# Nanobody variants against an HD domain-containing protein

The target is an HD domain-containing protein from Clupeocephala.

Target sequence: MKRLQVEHAPHCSHEAKLVKLADKLYNLRDLNRCTPVGWTAERVQDYFIWASEVVKGLRGTNPALEEKLDQLFQQRNVHI

Starting nanobody, numbered sequentially: QVQLVESGGSLVQPGGSLRLSCAASGRTDSLNTMGWFRQAPGKEREFVAAILLPLGFTNYADSAKGRFTLSRDNTKNTVYLQMNSLKPDDTAVYYCAASRSIRGVGDESRVDYWGQGTQVTVSS

A model of the two together, with the target as the first chain:
């Protein structure tokens, strides 16, 4: 499951890539707003790192969404 | 569209073990969480356990901690609930649940898809 999204991201349609970017933005913003019950700071960081790997496969799809995602990654010291 | 199919519900004796399965099919690449709820007769449906599919993070209700283990098969979009040390109070219909949200299965209002349920009965 973890690697499936990373491996599939570059091979889906442009419209699917847009949806995937929007989904990641939504979940990362939600994670910043309120830590899920039972999550540690390490789990939060691991999710951000994983999301950045998925987004690498989606580059070139929508600069505005990608910029917003990059700001979130940089805030968490995640390399983009 | 995602379909969830549960299996493995059975009659077991107190102290026994049982493994439930939930297979997801359809557009499963958008799912972030899967897990289980249960509903005993005359009671509200309650959270049992959830797993974050990308990273395998699990969360359990207090009633399940130490006795139940939620796991997944990364290749088949299937999650398993291993239930040990079963008690009569665990008797319920167990429902598989899935969501696109990272909070979804832990928050019933964010569940996007439900299975049909599988009956677990713990009795002498």
């Amino acid at each position: 499951m973890k690697r499936l999204q990373v491996e599939h991201a570059p091979h889906c349609s442009h419209e699917a890539k847009l949806v995937k970017l929007a989904d990641k933005l939504y979940n990362l913003r939600d994670l910043n707003r309120c830590t899920p019950v039972g999550w540690t700071a390490e789990r939060v960081q691991d999710y951000f790192i994983w999301a950045s790997e998925v987004v690498k496969g989606l580059r070139g799809t929508n600069p505005a969404l990608e910029e917003k995602l990059d700001q979130l990654f940089q805030q968490r010291n995640v390399h983009i | 569209q995602v379909q969830l199919v549960e299996s493995g519900g059975s009659l077991v004796q107190p102290g026994g073990s049982l493994r439930l399965s939930c297979a997801a099919s359809g557009r499963t690449d958008s799912l972030n969480t899967m897990g289980w709820f249960r509903q005993a007769p005359g009671k509200e449906r309650e959270f049992v356990a959830a797993i974050l599919l990308p990273l395998g993070f699990t969360n359990y209700a207090d009633s399940a901690k130490g006795r139940f283990t939620l796991s997944r098969d990364n290749t088949k979009n299937t999650v398993y609930l291993q239930m040990n040390s079963l008690k009569p109070d665990d008797t319920a219909v167990y429902y598989c649940a899935a969501s696109r949200s990272i909070r979804g299965v832990g928050d019933e209002s964010r569940v996007d898809y439900w299975g049909q349920g599988t009956q677990v009965t713990v009795s002498s």

All structures and binding changes described here are computed predictions, not measurements.

## F57->L + I102->G

For F57->L + I102->G, the predicted binding verdict is strongly unfavorable. In the starting binder, F57 in CDR2 rests against target W39 and R43, and I102 in CDR3 against target N27, L31 and Y47. The variant cannot be placed reliably. Shrinking both side chains probably removes too much hydrophobic surface, though their shares cannot be separated.

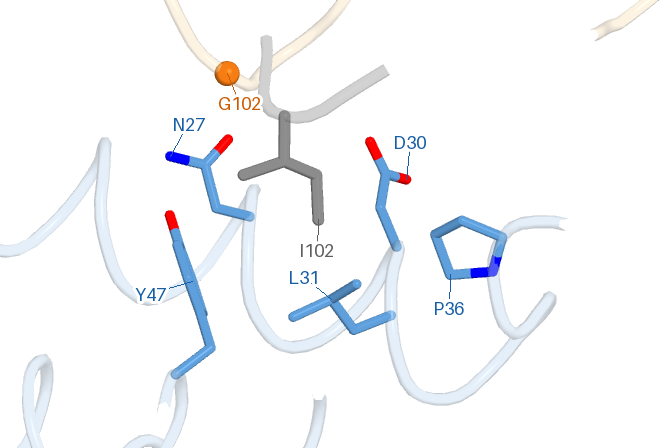
I102->G near target N27, L31 and Y47, with the old side chain gray, the new one orange and target residues blue. The close-ups each come from a single predicted structure, whose polar contacts are dashed; the discussion ignores those that don't recur across predictions.

## I102->L + R103->L

Set against the baseline, I102->L + R103->L shows far superior predicted binding. L102 keeps target L31 and trades N27 and Y47 for P36 and W39. R103 formed a salt bridge with target D30 but sat near the like-charged R33; L103 only grazes target P36. Better hydrophobic fit or relieved repulsion could explain the gain. Both mutations enter the baseline.

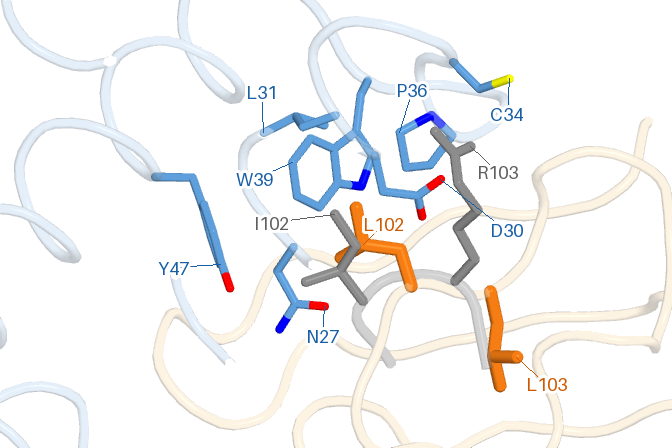
I102->L + R103->L near target D30, L31, P36 and W39.

## L55->R + V105->A

Predicted binding after L55->R + V105->A deteriorates sharply. In CDR2, R55 gains a salt bridge with target D46 and keeps W50, but loses the leucine's contacts with target K2 and Y47. In CDR3, A105 hardly reaches target C34 and P36, which valine covered. The charge pair apparently cannot repay the packing lost across both sites.

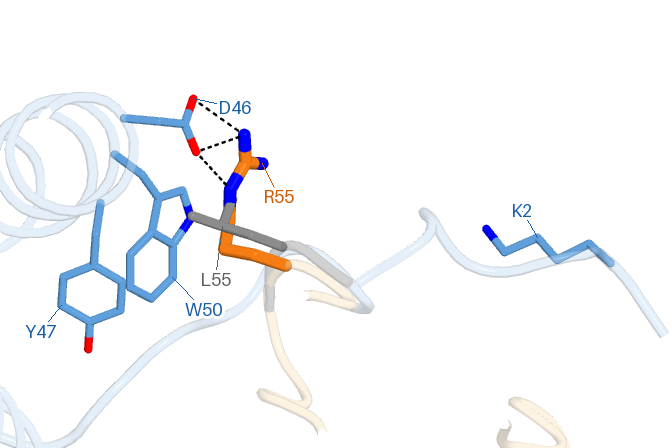
L55->R near target K2, D46, Y47 and W50.

## P54->R

The P54->R variant is predicted to bind much more weakly than the baseline. P54 in CDR2 lies against target W50 and shares a backbone hydrogen bond with target K2. Arginine yields no dependable model of the complex, perhaps because a long, positive side chain is unwelcome near that lysine.

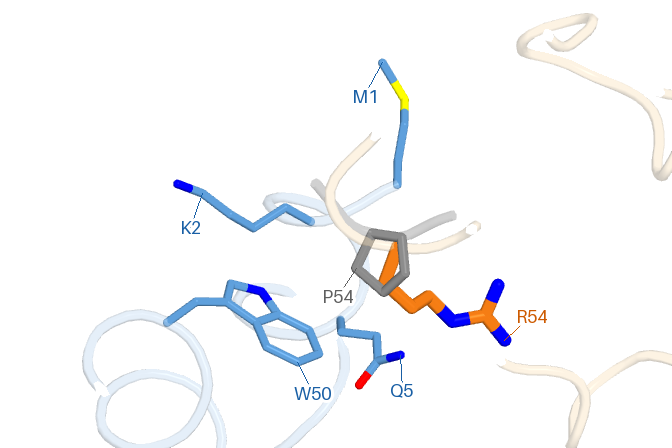
P54->R near target K2, Q5 and W50.

## S101->D

If S101->D is introduced, binding is expected to weaken greatly. Serine in CDR3 touches target Y26. Aspartate keeps that contact and adds a hydrogen bond, but brings negative charge close to target D30, while binder R100 loses its salt bridge with target D23. This acidic patch seems to reject another acid.

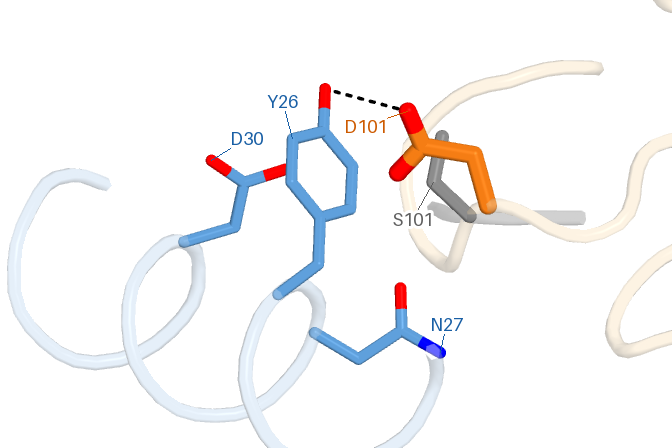
S101->D near target Y26, N27 and D30.

## S101->Y

For S101->Y, the predicted verdict is favorable. Tyrosine extends the contact from target Y26 to D23, plausibly by offering a broad surface without charge. Binder L102 also gains a backbone hydrogen bond to target N27, and binder N32 a hydrogen bond to target Q5. Y101 joins the baseline.

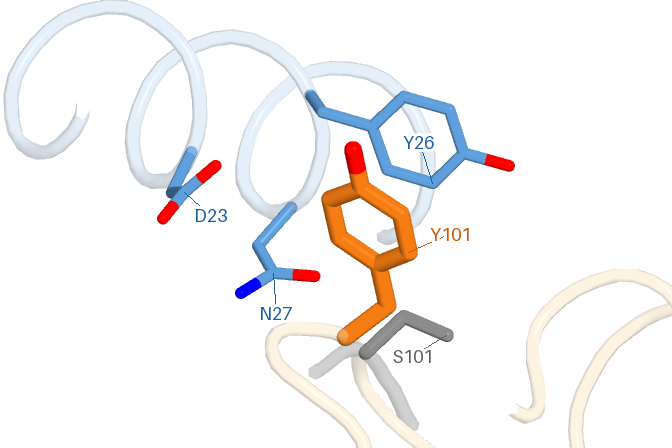
S101->Y near target D23, Y26 and N27.

## L53->N + Y101->F

Against the baseline, L53->N + Y101->F has far inferior predicted binding. L53 in CDR2 only brushes target M1, whereas Y101 lies against target D23 and Y26. No trustworthy binding pose emerges, so contacts cannot show whether the polar residue at 53 or the missing hydroxyl at 101 is responsible.

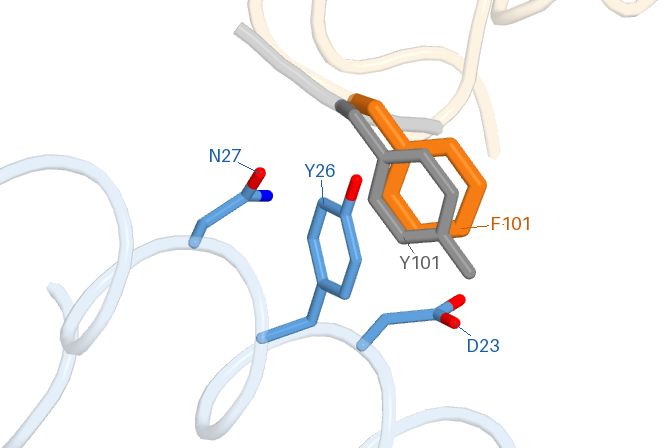
Y101->F near target D23, Y26 and N27.

## P54->R with Y101 present

Predicted binding after P54->R deteriorates sharply on this baseline too. Proline's contact with target W50 and backbone bond to target K2 again give way to an uncertain pose. The gain from Y101 does not rescue arginine.

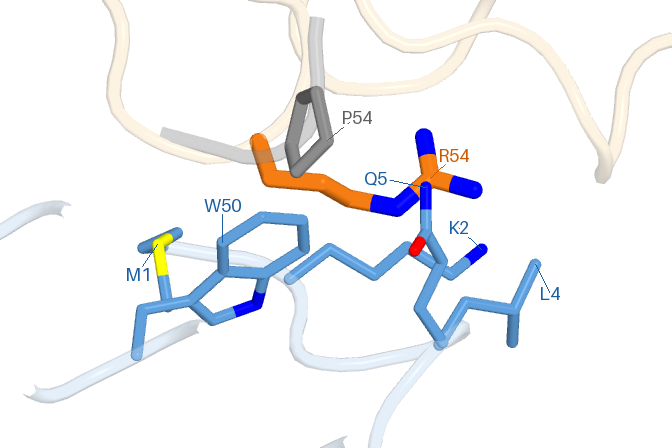
P54->R near target K2, L4, Q5 and W50.

## L103->I

The L103->I variant has weaker computed binding than the baseline. Both isomers make only glancing contact with target P36, and binder R110 even gains a hydrogen bond to target Y26. The contacts do not explain the loss.

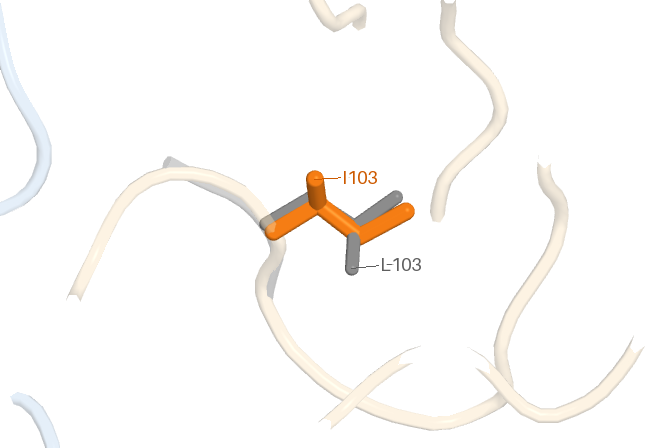
L103->I, with no target residue close enough to be drawn.

## Y101->S + L102->V

With Y101->S + L102->V, binding is expected to weaken. V102 keeps leucine's contacts with target N27, L31 and W39 and adds Y47. S101 gives up target D23 and Y26 and merely skims N27 and D30. Losing the ring is the likelier cause, given its earlier benefit, but valine is not tested alone.

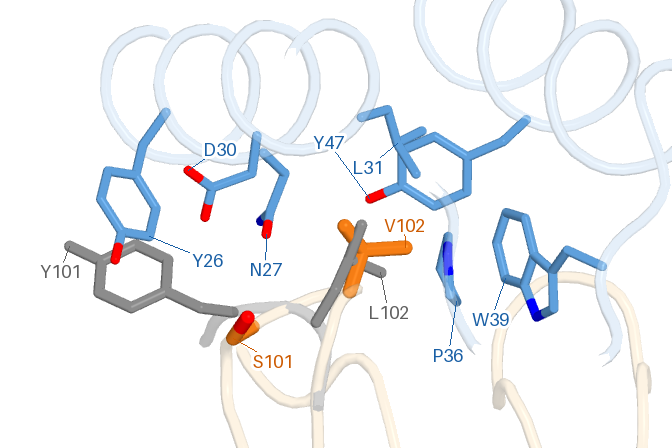
Y101->S + L102->V near target Y26, N27, L31, W39 and Y47.

## T58->G

For T58->G, the predicted verdict is unfavorable. This CDR2 position hydrogen-bonds to target R43 through its backbone, and glycine preserves that bond. The contacts leave the decline unexplained, though glycine may make the backbone too flexible.

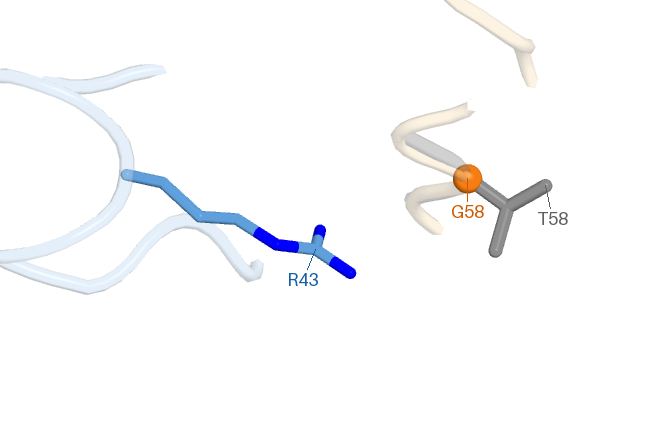
T58->G near target R43.

## N59->D

Compared with the baseline, N59->D shows far inferior predicted binding. Asparagine in CDR2 hydrogen-bonds to the backbone of target V37 and rests on W39. Aspartate instead forms a hydrogen bond with target W39 and a salt bridge with R43, and binder G104 also loses its backbone bond to target V37. Holding that target loop, which asparagine's amide can do as a donor, seems to matter more than the charge pair.

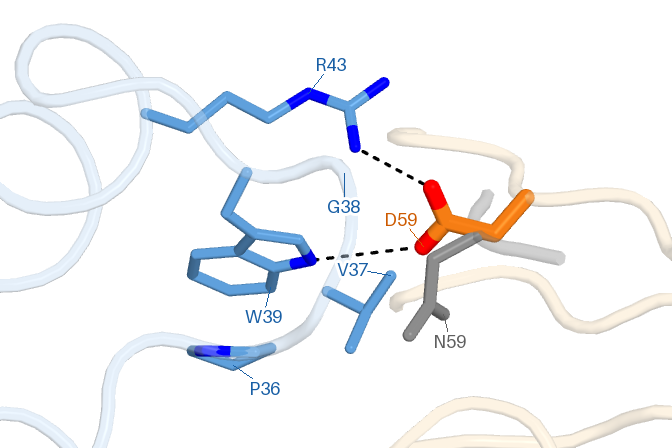
N59->D near target V37, W39 and R43.

## G104->F

Predicted binding after G104->F deteriorates. Phenylalanine in CDR3 adds packing against target D30, C34 and P36, but glycine's backbone bond to target V37 disappears, as do binder N59's contacts with target V37 and W39. The ring probably disturbs the close approach that glycine allows.

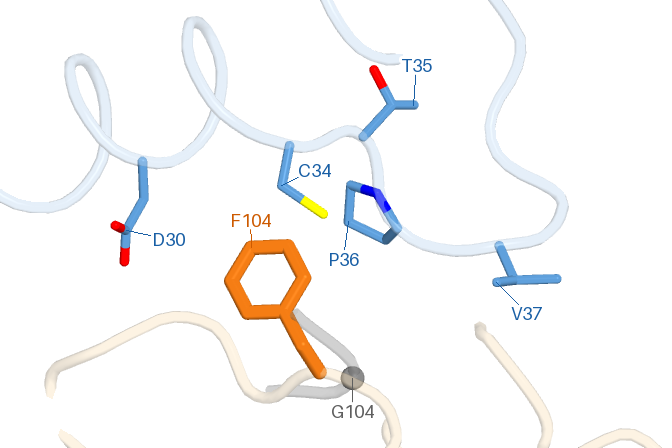
G104->F near target D30, C34, P36 and V37.

## F57->W

The F57->W variant is predicted to bind more strongly than the baseline. Tryptophan retains target W39 and R43 and also reaches D46 and Y47, although binder L55 lets go of target Y47. The larger ring appears to cover this surface more fully. W57 is carried forward.

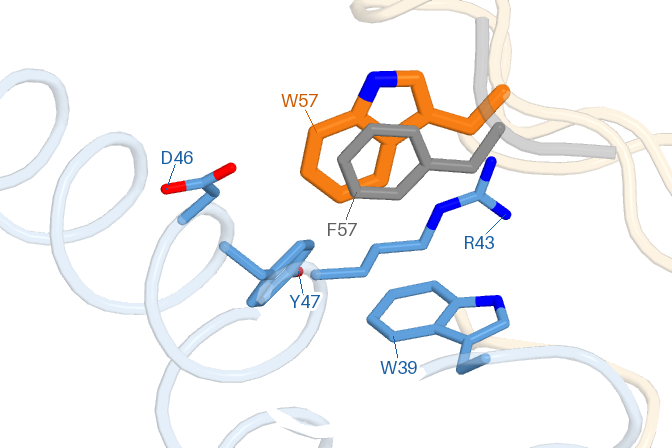
F57->W near target W39, R43, D46 and Y47.

## P54->Y

If P54->Y is introduced, binding is expected to stay about the same. Tyrosine exchanges proline's contact with target W50 for one with Q5, and binder L55 regains target Y47. The trade looks even, so proline is not essential here, but the baseline keeps it.

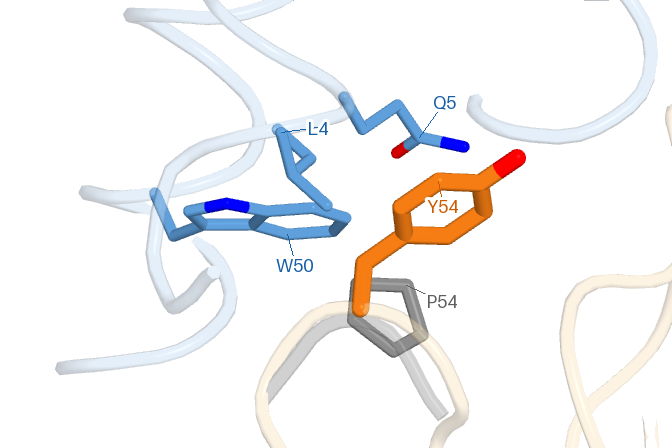
P54->Y near target L4, Q5 and W50.

## P54->Y + Y101->W

For P54->Y + Y101->W, the predicted verdict is unfavorable. Y54 again moves from target W50 to Q5. W101 keeps target Y26 but exchanges D23 for N27, and binder L55 loses target K2. Since P54->Y alone is neutral, tryptophan is the probable cause, suggesting that ring size alone is not what position 101 needs.

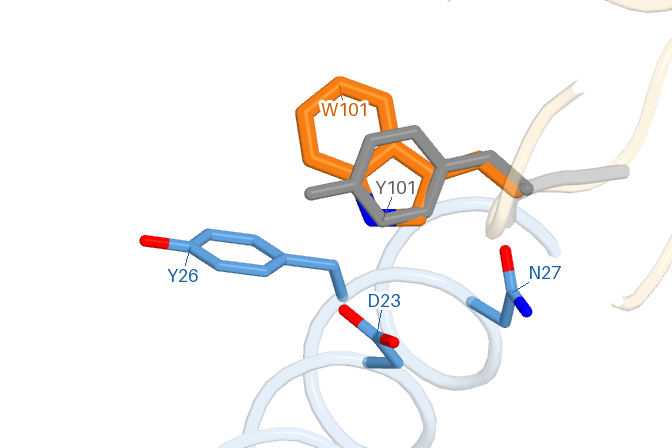
Y101->W near target D23, Y26 and N27.

## N32->L

Set against the baseline, N32->L is indistinguishable in predicted binding. This CDR1 residue swaps a hydrogen bond to target Q5 for faint contacts with target N27, Y47 and W50, and binder Y101 loses target D23. The Q5 bond appears dispensable. The baseline retains N32.

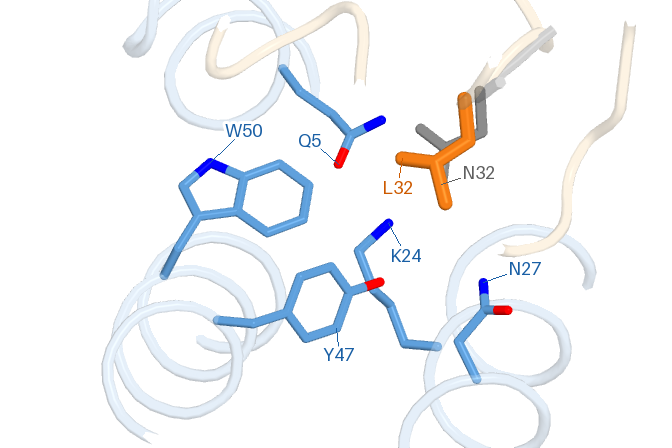
N32->L near target Q5, N27, Y47 and W50.

## The resulting design

The best design overall carries F57->W + S101->Y + I102->L + R103->L. Its interface is modelled with confidence, and its predicted binding is far better than that of the starting nanobody.

Final sequence: QVQLVESGGSLVQPGGSLRLSCAASGRTDSLNTMGWFRQAPGKEREFVAAILLPLGWTNYADSAKGRFTLSRDNTKNTVYLQMNSLKPDDTAVYYCAASRYLLGVGDESRVDYWGQGTQVTVSS

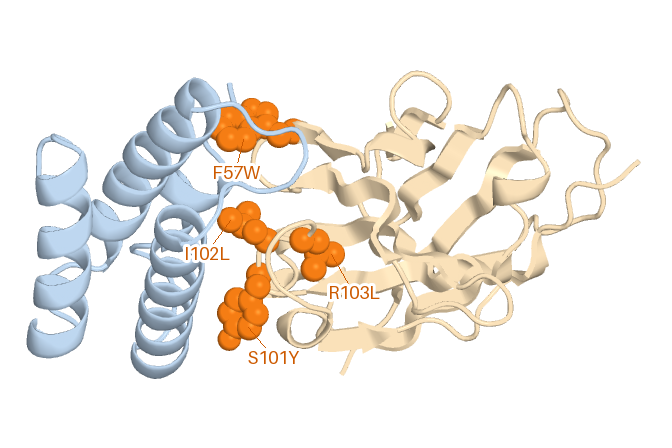
The final complex, with the target pale blue, the binder pale orange and side chains that differ from the start as orange spheres.

## What the predictions favor

The predictions favor hydrophobic and aromatic coverage of target L31, W39, Y47 and W50. CDR2 supplies L52, P54, L55 and, above all, a large ring at 57, where tryptophan beats phenylalanine. CDR3 supplies leucine at 102, favored together with leucine at 103, and tyrosine at 101 against target D23 and Y26. Binder V105 covers target C34 and P36.

Polar contacts complete the modelled interface. A neutral amide at binder 59 and glycine at 104 hold the backbone of target V37, and threonine is preferred to glycine at 58, beside target R43. Binder R100 and R110 pair with target D23 and D30, though neither is varied. Positions 32 and 54 tolerate leucine and tyrosine, respectively, without gain.

The predictions argue against aspartate at binder 59 or 101, arginine at 54, isoleucine at 103, a bulky ring at 104, and trimming hydrophobic contacts. Neither variant that gives a mutated residue a new salt bridge is favored, so a charge pair seems a poor exchange for existing packing or backbone hydrogen bonds.